# A nanobody against a Selenomonas DUF7678 protein

The target is a DUF7678 domain-containing protein from Selenomonas, and the sequence here may be just one domain of it. The site combines a helical face, carrying E60, Q63, L64, L66, L67 and C70, with loops that include E30, G31, W53, E56 and P57.

Target sequence: MYTHGTIQIENETFTYDAKHFDEPSEYGIEGGRISKLGIRKGREVVLNYDRGWVIEPETEGAQLALLAICQKLN

Starting nanobody: QVQLVESGGGSVQAGGSLRLSCAASGTTRLPFGYGWFRQAPGKEREGVAALRLLSGITYYADSVKGRFTVSLDNAKNTVYLQMNSLKPEDTALYYCAASQSLRGDLLAPSSYGYWGQGTQVTVSA

Structure prediction before any mutation:
């Protein structure tokens, strides 16, 4: 299943695309349900997970967006 | 900056229960992992229980499996360690720890950058 959405963290808007399943797996974030996740701020990729970390979030905003998305989908 | 304050330690008889609390506070963000560690006199600090925040998956040392439970109350930013069927060998100073890293073994002390002051647990035969 694929989900596209937006997350507002204070004055920042992030967009995301997630591939996720009904069951957790070893490929998911922390063994969860999300196997792919991209988070962007405008055109900038601030996080990329693809069966493993490719780009880890470096800002508080990106980290809070990750937490919110995982609370929903992971 | 993450600040951690443990409470709930004390003395109990073998077979008893205690619940430790670890209140997390800070001005910026939540950690991605929490761990409970313990250190008895003359021994190295050892991982007891841990929780990954993004998935909710928990980990336990073999010596405490089935007796201890780690949990998180996100609304209160508080991590708990429920300790049941306590044994004298559980006597130790218990520490709460927090990691902002998305990687690492959460039962290893080296994975953690933030530590509480510790709370003493003493279990009498």
């Amino acid at each position: 299943m694929y989900t596209h959405g937006t997350i507002q963290i204070e004055n920042e808007t992030f967009t995301y695309d997630a591939k996720h399943f009904d069951e957790p797996s070893e490929y998911g974030i922390e063994g969860g349900r999300i196997s792919k996740l991209g988070i962007r701020k405008g055109r900038e990729v601030v996080l990329n997970y693809d069966r493993g970390w490719v780009i880890e979030p470096e800002t508080e905003g990106a980290q809070l967006a990750l937490l919110a998305i995982c609370q929903k989908l992971n | 900056q993450v600040q951690l304050v443990e409470s709930g330690g004390g003395s109990v008889q073998a077979g008893g229960s205690l619940r430790l609390s670890c209140a997390a506070s800070g001005t910026t963000r939540l950690p991605f992992g929490y761990g409970w560690f313990r250190q008895a006199p003359g021994k190295e600090r050892e991982g007891v229980a841990a929780l990954r925040l993004l998935s909710g998956i928990t980990y336990y040392a073999d010596s405490v499996k089935g007796r201890f439970t780690v949990s998180l109350d996100n609304a209160k930013n508080t991590v708990y360690l429920q300790m049941n069927s306590l044994k004298p060998e559980d006597t130790a100073l218990y520490y709460c720890a927090a990691s902002q890293s998305l990687r690492g073994d959460l039962l290893a002390p080296s994975s953690y950058g933030y530590w509480g002051q510790g709370t003493q647990v003493t279990v009498s035969a």

Numbering runs sequentially along each chain, without an antibody scheme. All the structures and binding changes we discuss come from computation, and none from experiment.

At the start, the binder's CDR1 lies against target E60 and Q63, CDR2 spans E30 and the helix, and CDR3 reaches W53, E56 and P57. Every edit is to the binder, and we compare each variant with the incumbent, the best design so far.

## The E30 loop and the helical face

We begin in CDR2 with R52→N, which is predicted to diminish binding sharply. The arginine rests against target E30, and with the shorter, neutral asparagine the nanobody has no reliable placement. Losing reach and positive charge beside a glutamate may matter in this setting.

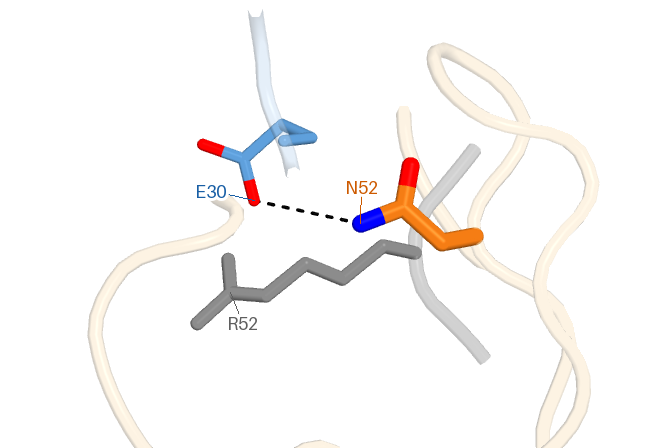
R52→N beside target E30, with the old side chain in gray, the new one in orange and target residues in blue. These views use one predicted model apiece and draw its polar contacts as dashes; some don't hold up in repeat predictions, and the text doesn't count them.

F32→N, in CDR1, is expected to hurt badly. The phenylalanine lies against target Q63, and the small amide leaves the binding arrangement uncertain. Probably the helix needs a broad surface to lean on here.

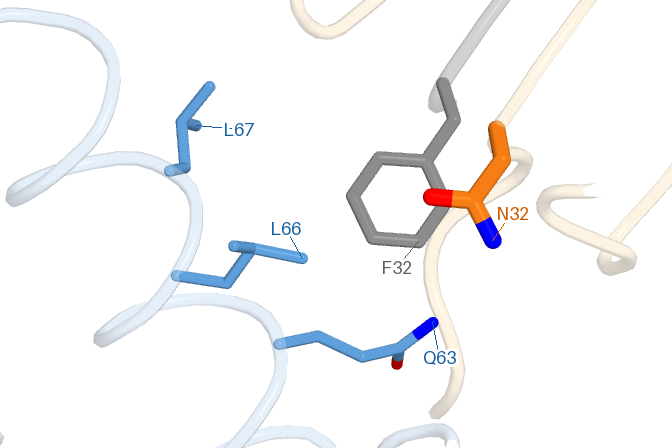
F32→N with target Q63, L66 and L67.

For S101→R in CDR3, the predicted effect is about neutral. Neither side chain keeps a steady hold on the target, although binder I57 loses its contact with target G31. We keep the serine.

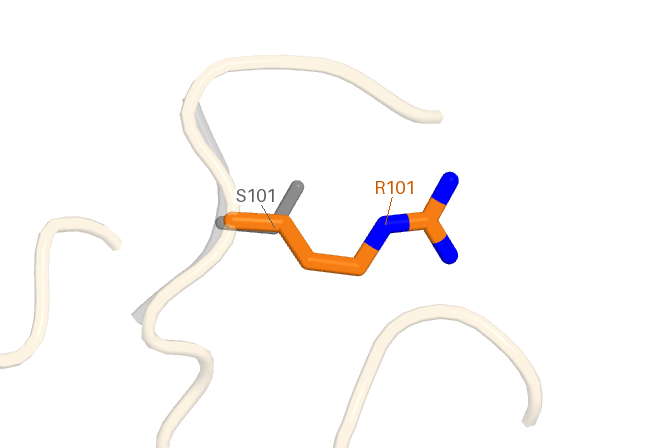
S101→R, with no target residue near enough to draw.

Back in CDR2, L53→Y is expected to hurt. The leucine makes a hydrophobic contact with target L67, whereas the tyrosine variant finds no dependable position. A larger ring with a polar tip may fit poorly here.

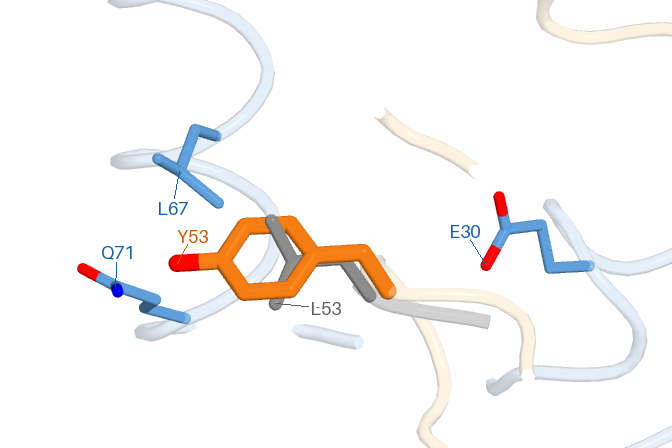
L53→Y with target E30, L67 and Q71.

R29→K in CDR1 leaves predicted binding essentially unchanged. The arginine lies against target Q63 and hydrogen-bonds to it, while lysine only grazes E58 and Q63, and binder I57 again leaves G31. That hydrogen bond seems dispensable, at least with the charge preserved. The starting design remains the incumbent.

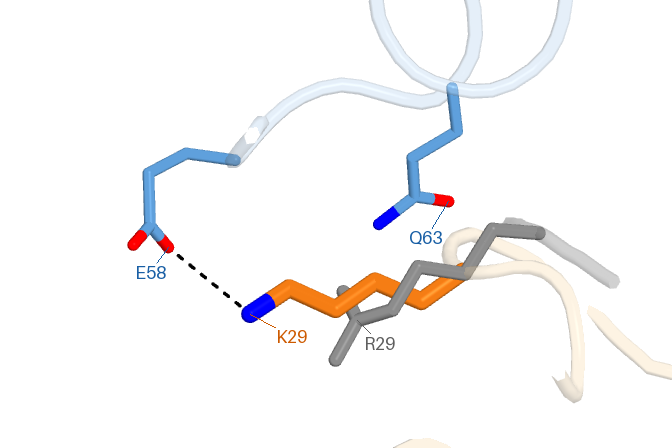
R29→K with target E58 and Q63, the old binder laid onto the new pose.

## The W53 patch and its partners across the site

Now R52→N returns together with L102→I in CDR3, and the pair is predicted to boost binding. N52 both touches and hydrogen-bonds to target E30. The isoleucine keeps the leucine's contacts with target W53 and E56 but gives up P57. Binder L53 leaves L67, and the backbones of L54 and S55 lose their hydrogen bonds to E30.

Remember that R52→N alone scored very poorly. Its effect evidently depends on its company, but without L102→I alone we cannot divide the credit. Both edits enter the incumbent.

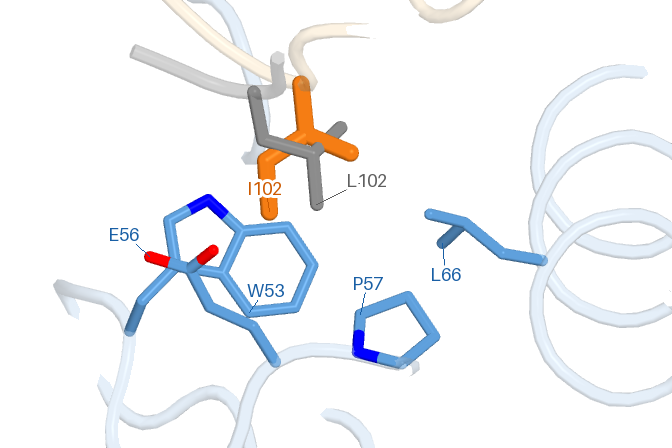
L102→I with target W53, E56, P57 and L66.

At that same CDR3 position, I102→H has a strongly negative predicted effect. Isoleucine sits against target W53 and E56, and with histidine the complex cannot be placed with confidence. A flat, polar ring is probably a poor substitute for an aliphatic group beside the tryptophan.

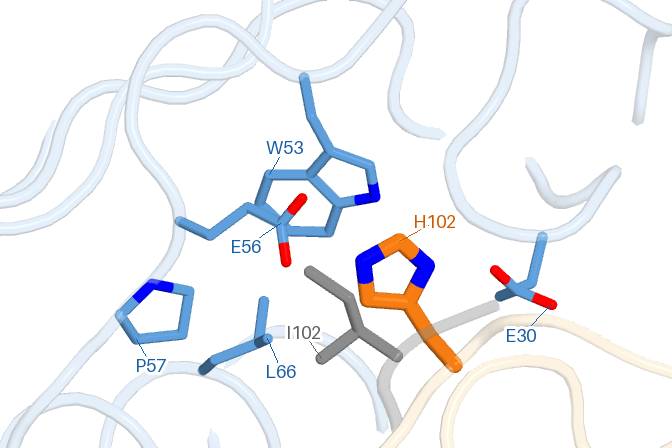
I102→H with target E30, W53, E56, P57 and L66.

Combining P31→L in CDR1 with S55→L in CDR2 is expected to hurt a great deal. The proline only brushes target L67, while the serine touches E30 and hydrogen-bonds to its backbone. The double variant yields no trustworthy arrangement. Leucine's side chain cannot make the serine's bond, a plausible cause, but either edit could be responsible.

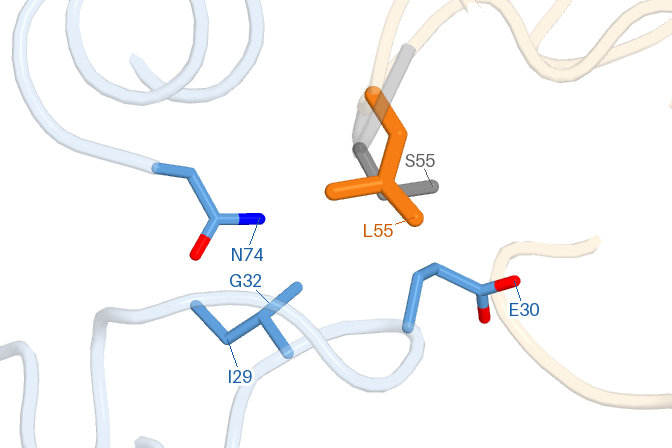
S55→L with target I29, E30, G32 and N74.

F32→L is predicted to diminish binding severely. In the incumbent, the ring covers both target Q63 and L67, and with leucine the docking becomes uncertain. Since asparagine also fared badly, the ring's size and shape seem to matter beyond simple hydrophobicity.

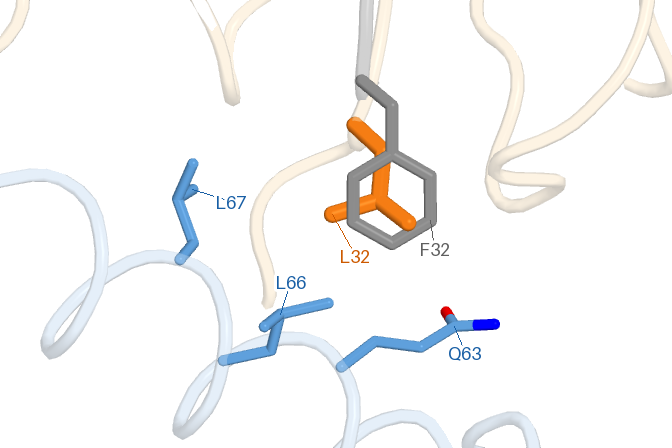
F32→L with target Q63, L66 and L67.

We meet S101→R again, and on this incumbent it is expected to help. Position 101 still has no lasting target contact, but its neighbor I102 now reaches target P57. The arginine may adjust the loop or complement the acidic site from a distance, though the contacts don't establish why it helps only now. It carries forward.

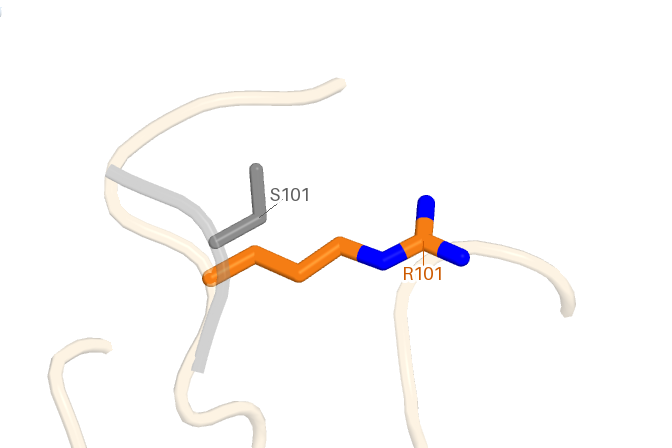
S101→R, with no target residue within drawing range.

## CDR1 on the helix, CDR2 by E30 and G31

For P31→V, the predicted effect is large and positive. The proline's faint contact with target L67 disappears, and valine makes no steady contact of its own. Its neighbors shift: binder L30 trades L67 for E60, and R29 stops packing against E60. Removing proline's backbone constraint may let CDR1 settle better, though leucine here, paired with S55→L, brought no such benefit. V31 joins the incumbent.

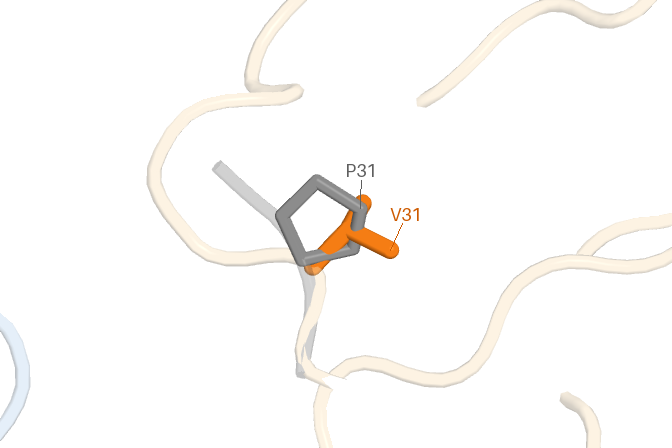
P31→V, with no target residue close enough to show.

Together, I57→L and Y59→F in CDR2 make little predicted difference. Leucine rests on target G31 as isoleucine does, and phenylalanine loses only the tyrosine's glancing touch on E30. This edge appears to tolerate conservative changes, and we adopt neither.

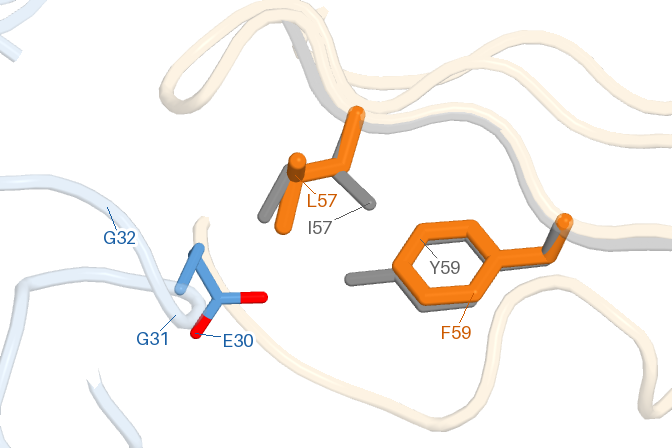
I57→L and Y59→F with target E30, G31 and G32.

F32→E is expected to hurt heavily. The ring's contacts with target Q63 and L67 give way to an unresolved binding position. Like asparagine and leucine, glutamate lacks the aromatic surface, and it also brings a charge toward hydrophobic L67.

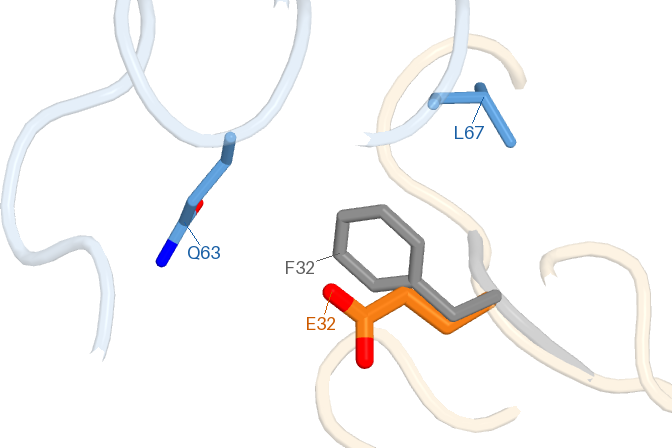
F32→E with target Q63 and L67, the variant laid onto the earlier design's pose.

With N52→D, we get a strongly negative predicted effect. Aspartate still touches target E30, but the asparagine's hydrogen bond is replaced by two negative charges close together. The side chains are nearly the same shape, so repulsion and the lost donor are the likely causes. Binder I102 also loses target E56.

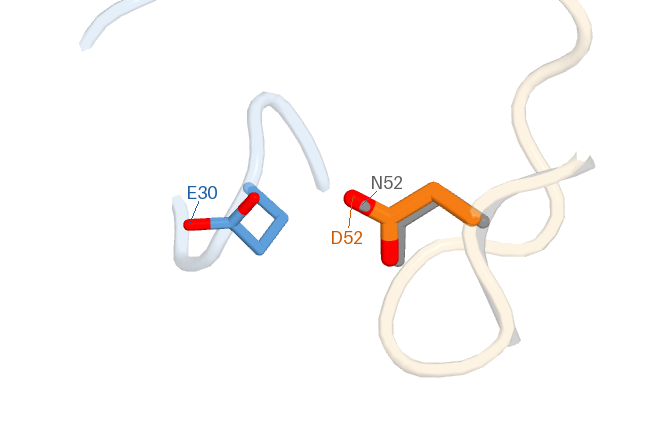
N52→D beside target E30.

## CDR3 between E30 and E56

G104→V is predicted to diminish binding. The glycine just skims target E30, and valine has no steady contact. The backbone of binder R103 gains a hydrogen bond to E30, but I102 comes away from P57. A branched side chain may bend the loop out of its preferred shape.

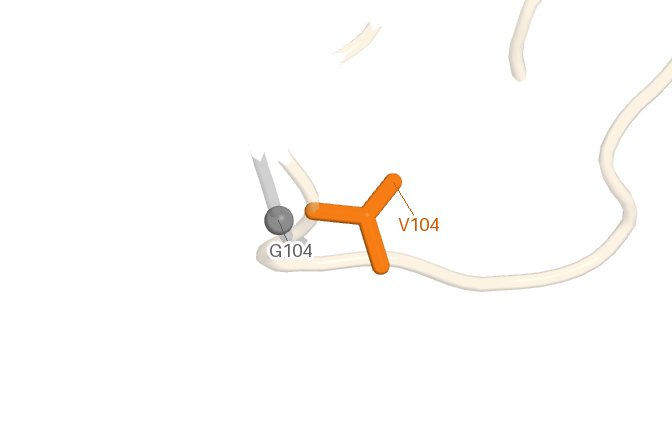
G104→V, with no target residue near enough to appear.

G104→D is also expected to hurt. Aspartate gives up the light touch on E30, binder I102 loses target E56 and P57, and R103 loses W53. Both a nonpolar and an acidic replacement disturb the neighbors, suggesting that the loop relies on glycine's small size or flexibility.

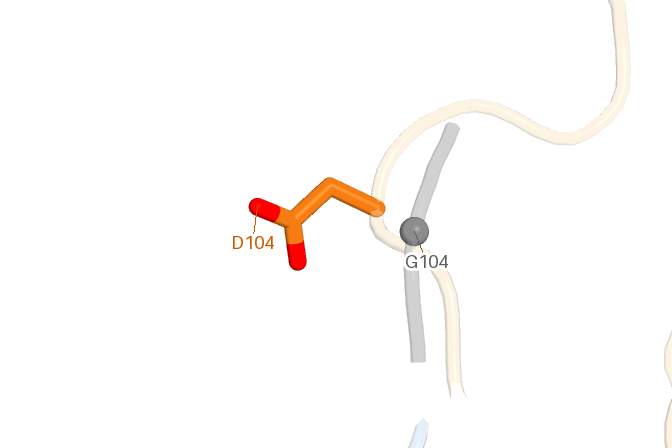
G104→D, with no target residue in range to draw.

The predicted effect of R103→L is negative. Arginine lies against target W53 and forms a salt bridge with E56, while leucine does neither and merely grazes E30. This position seems to call for both length and positive charge.

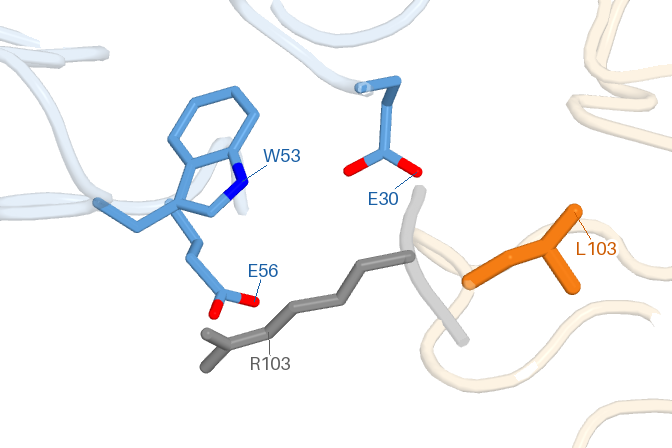
R103→L with target E30, W53 and E56.

Restoring two starting residues, N52→R and I102→L, is predicted to diminish binding greatly. Yet R52 forms a salt bridge with target E30 in place of the asparagine's hydrogen bond, and L102 touches W53, E56 and P57 just as isoleucine does. Binder L54 gains target I29, and the backbones of L54 and S55 bond to E30 again. These contacts don't explain the loss, and we cannot assign it to either edit. The incumbent stands.

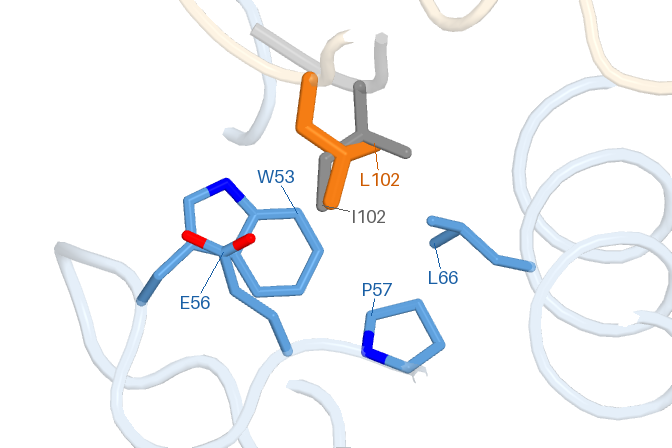
I102→L with target W53, E56, P57 and L66.

## The interface as a whole

The best design overall carries P31→V, R52→N, S101→R and L102→I. Its modelled interface is confident, and it is predicted to bind far better than the starting nanobody.

Final nanobody: QVQLVESGGGSVQAGGSLRLSCAASGTTRLVFGYGWFRQAPGKEREGVAALNLLSGITYYADSVKGRFTVSLDNAKNTVYLQMNSLKPEDTALYYCAASQRIRGDLLAPSSYGYWGQGTQVTVSA

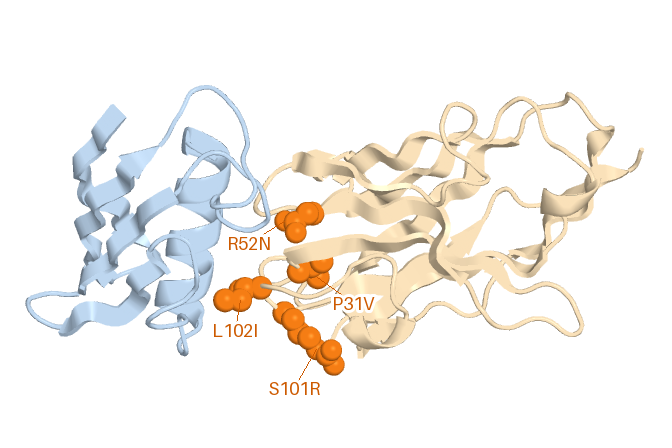
The whole final complex, with the target in pale blue, the binder in pale orange and side chains that differ from the start as orange spheres.

So what does this target want? Along the helix, the predictions favor phenylalanine at binder position 32, over target Q63 and L67, and disfavor smaller or acidic replacements. Binder L54 covers L66, L67 and C70, and L30 meets E60 and L64, though neither was varied. Binder R29 forms salt bridges with E10 and E60, and lysine was tolerated there in the starting design.

At the E30 loop, the predictions favor a neutral hydrogen-bonding asparagine at binder position 52, provided it comes with isoleucine at 102. Binder S55 bonds to the loop's backbone, and an aliphatic residue at 57 rests on G31. At W53, E56 and P57, they favor that compact, nonpolar I102, followed by the long, positive R103 and a glycine at 104. They also favor V31 and R101, which appear to act indirectly.

The predictions argue against aspartate at 52 beside E30, histidine at 102, tyrosine at 53, valine or aspartate at 104, and the pairing of leucines at 31 and 55. They also suggest judging each edit in its context, because the same change can fare differently as the rest of the binder changes.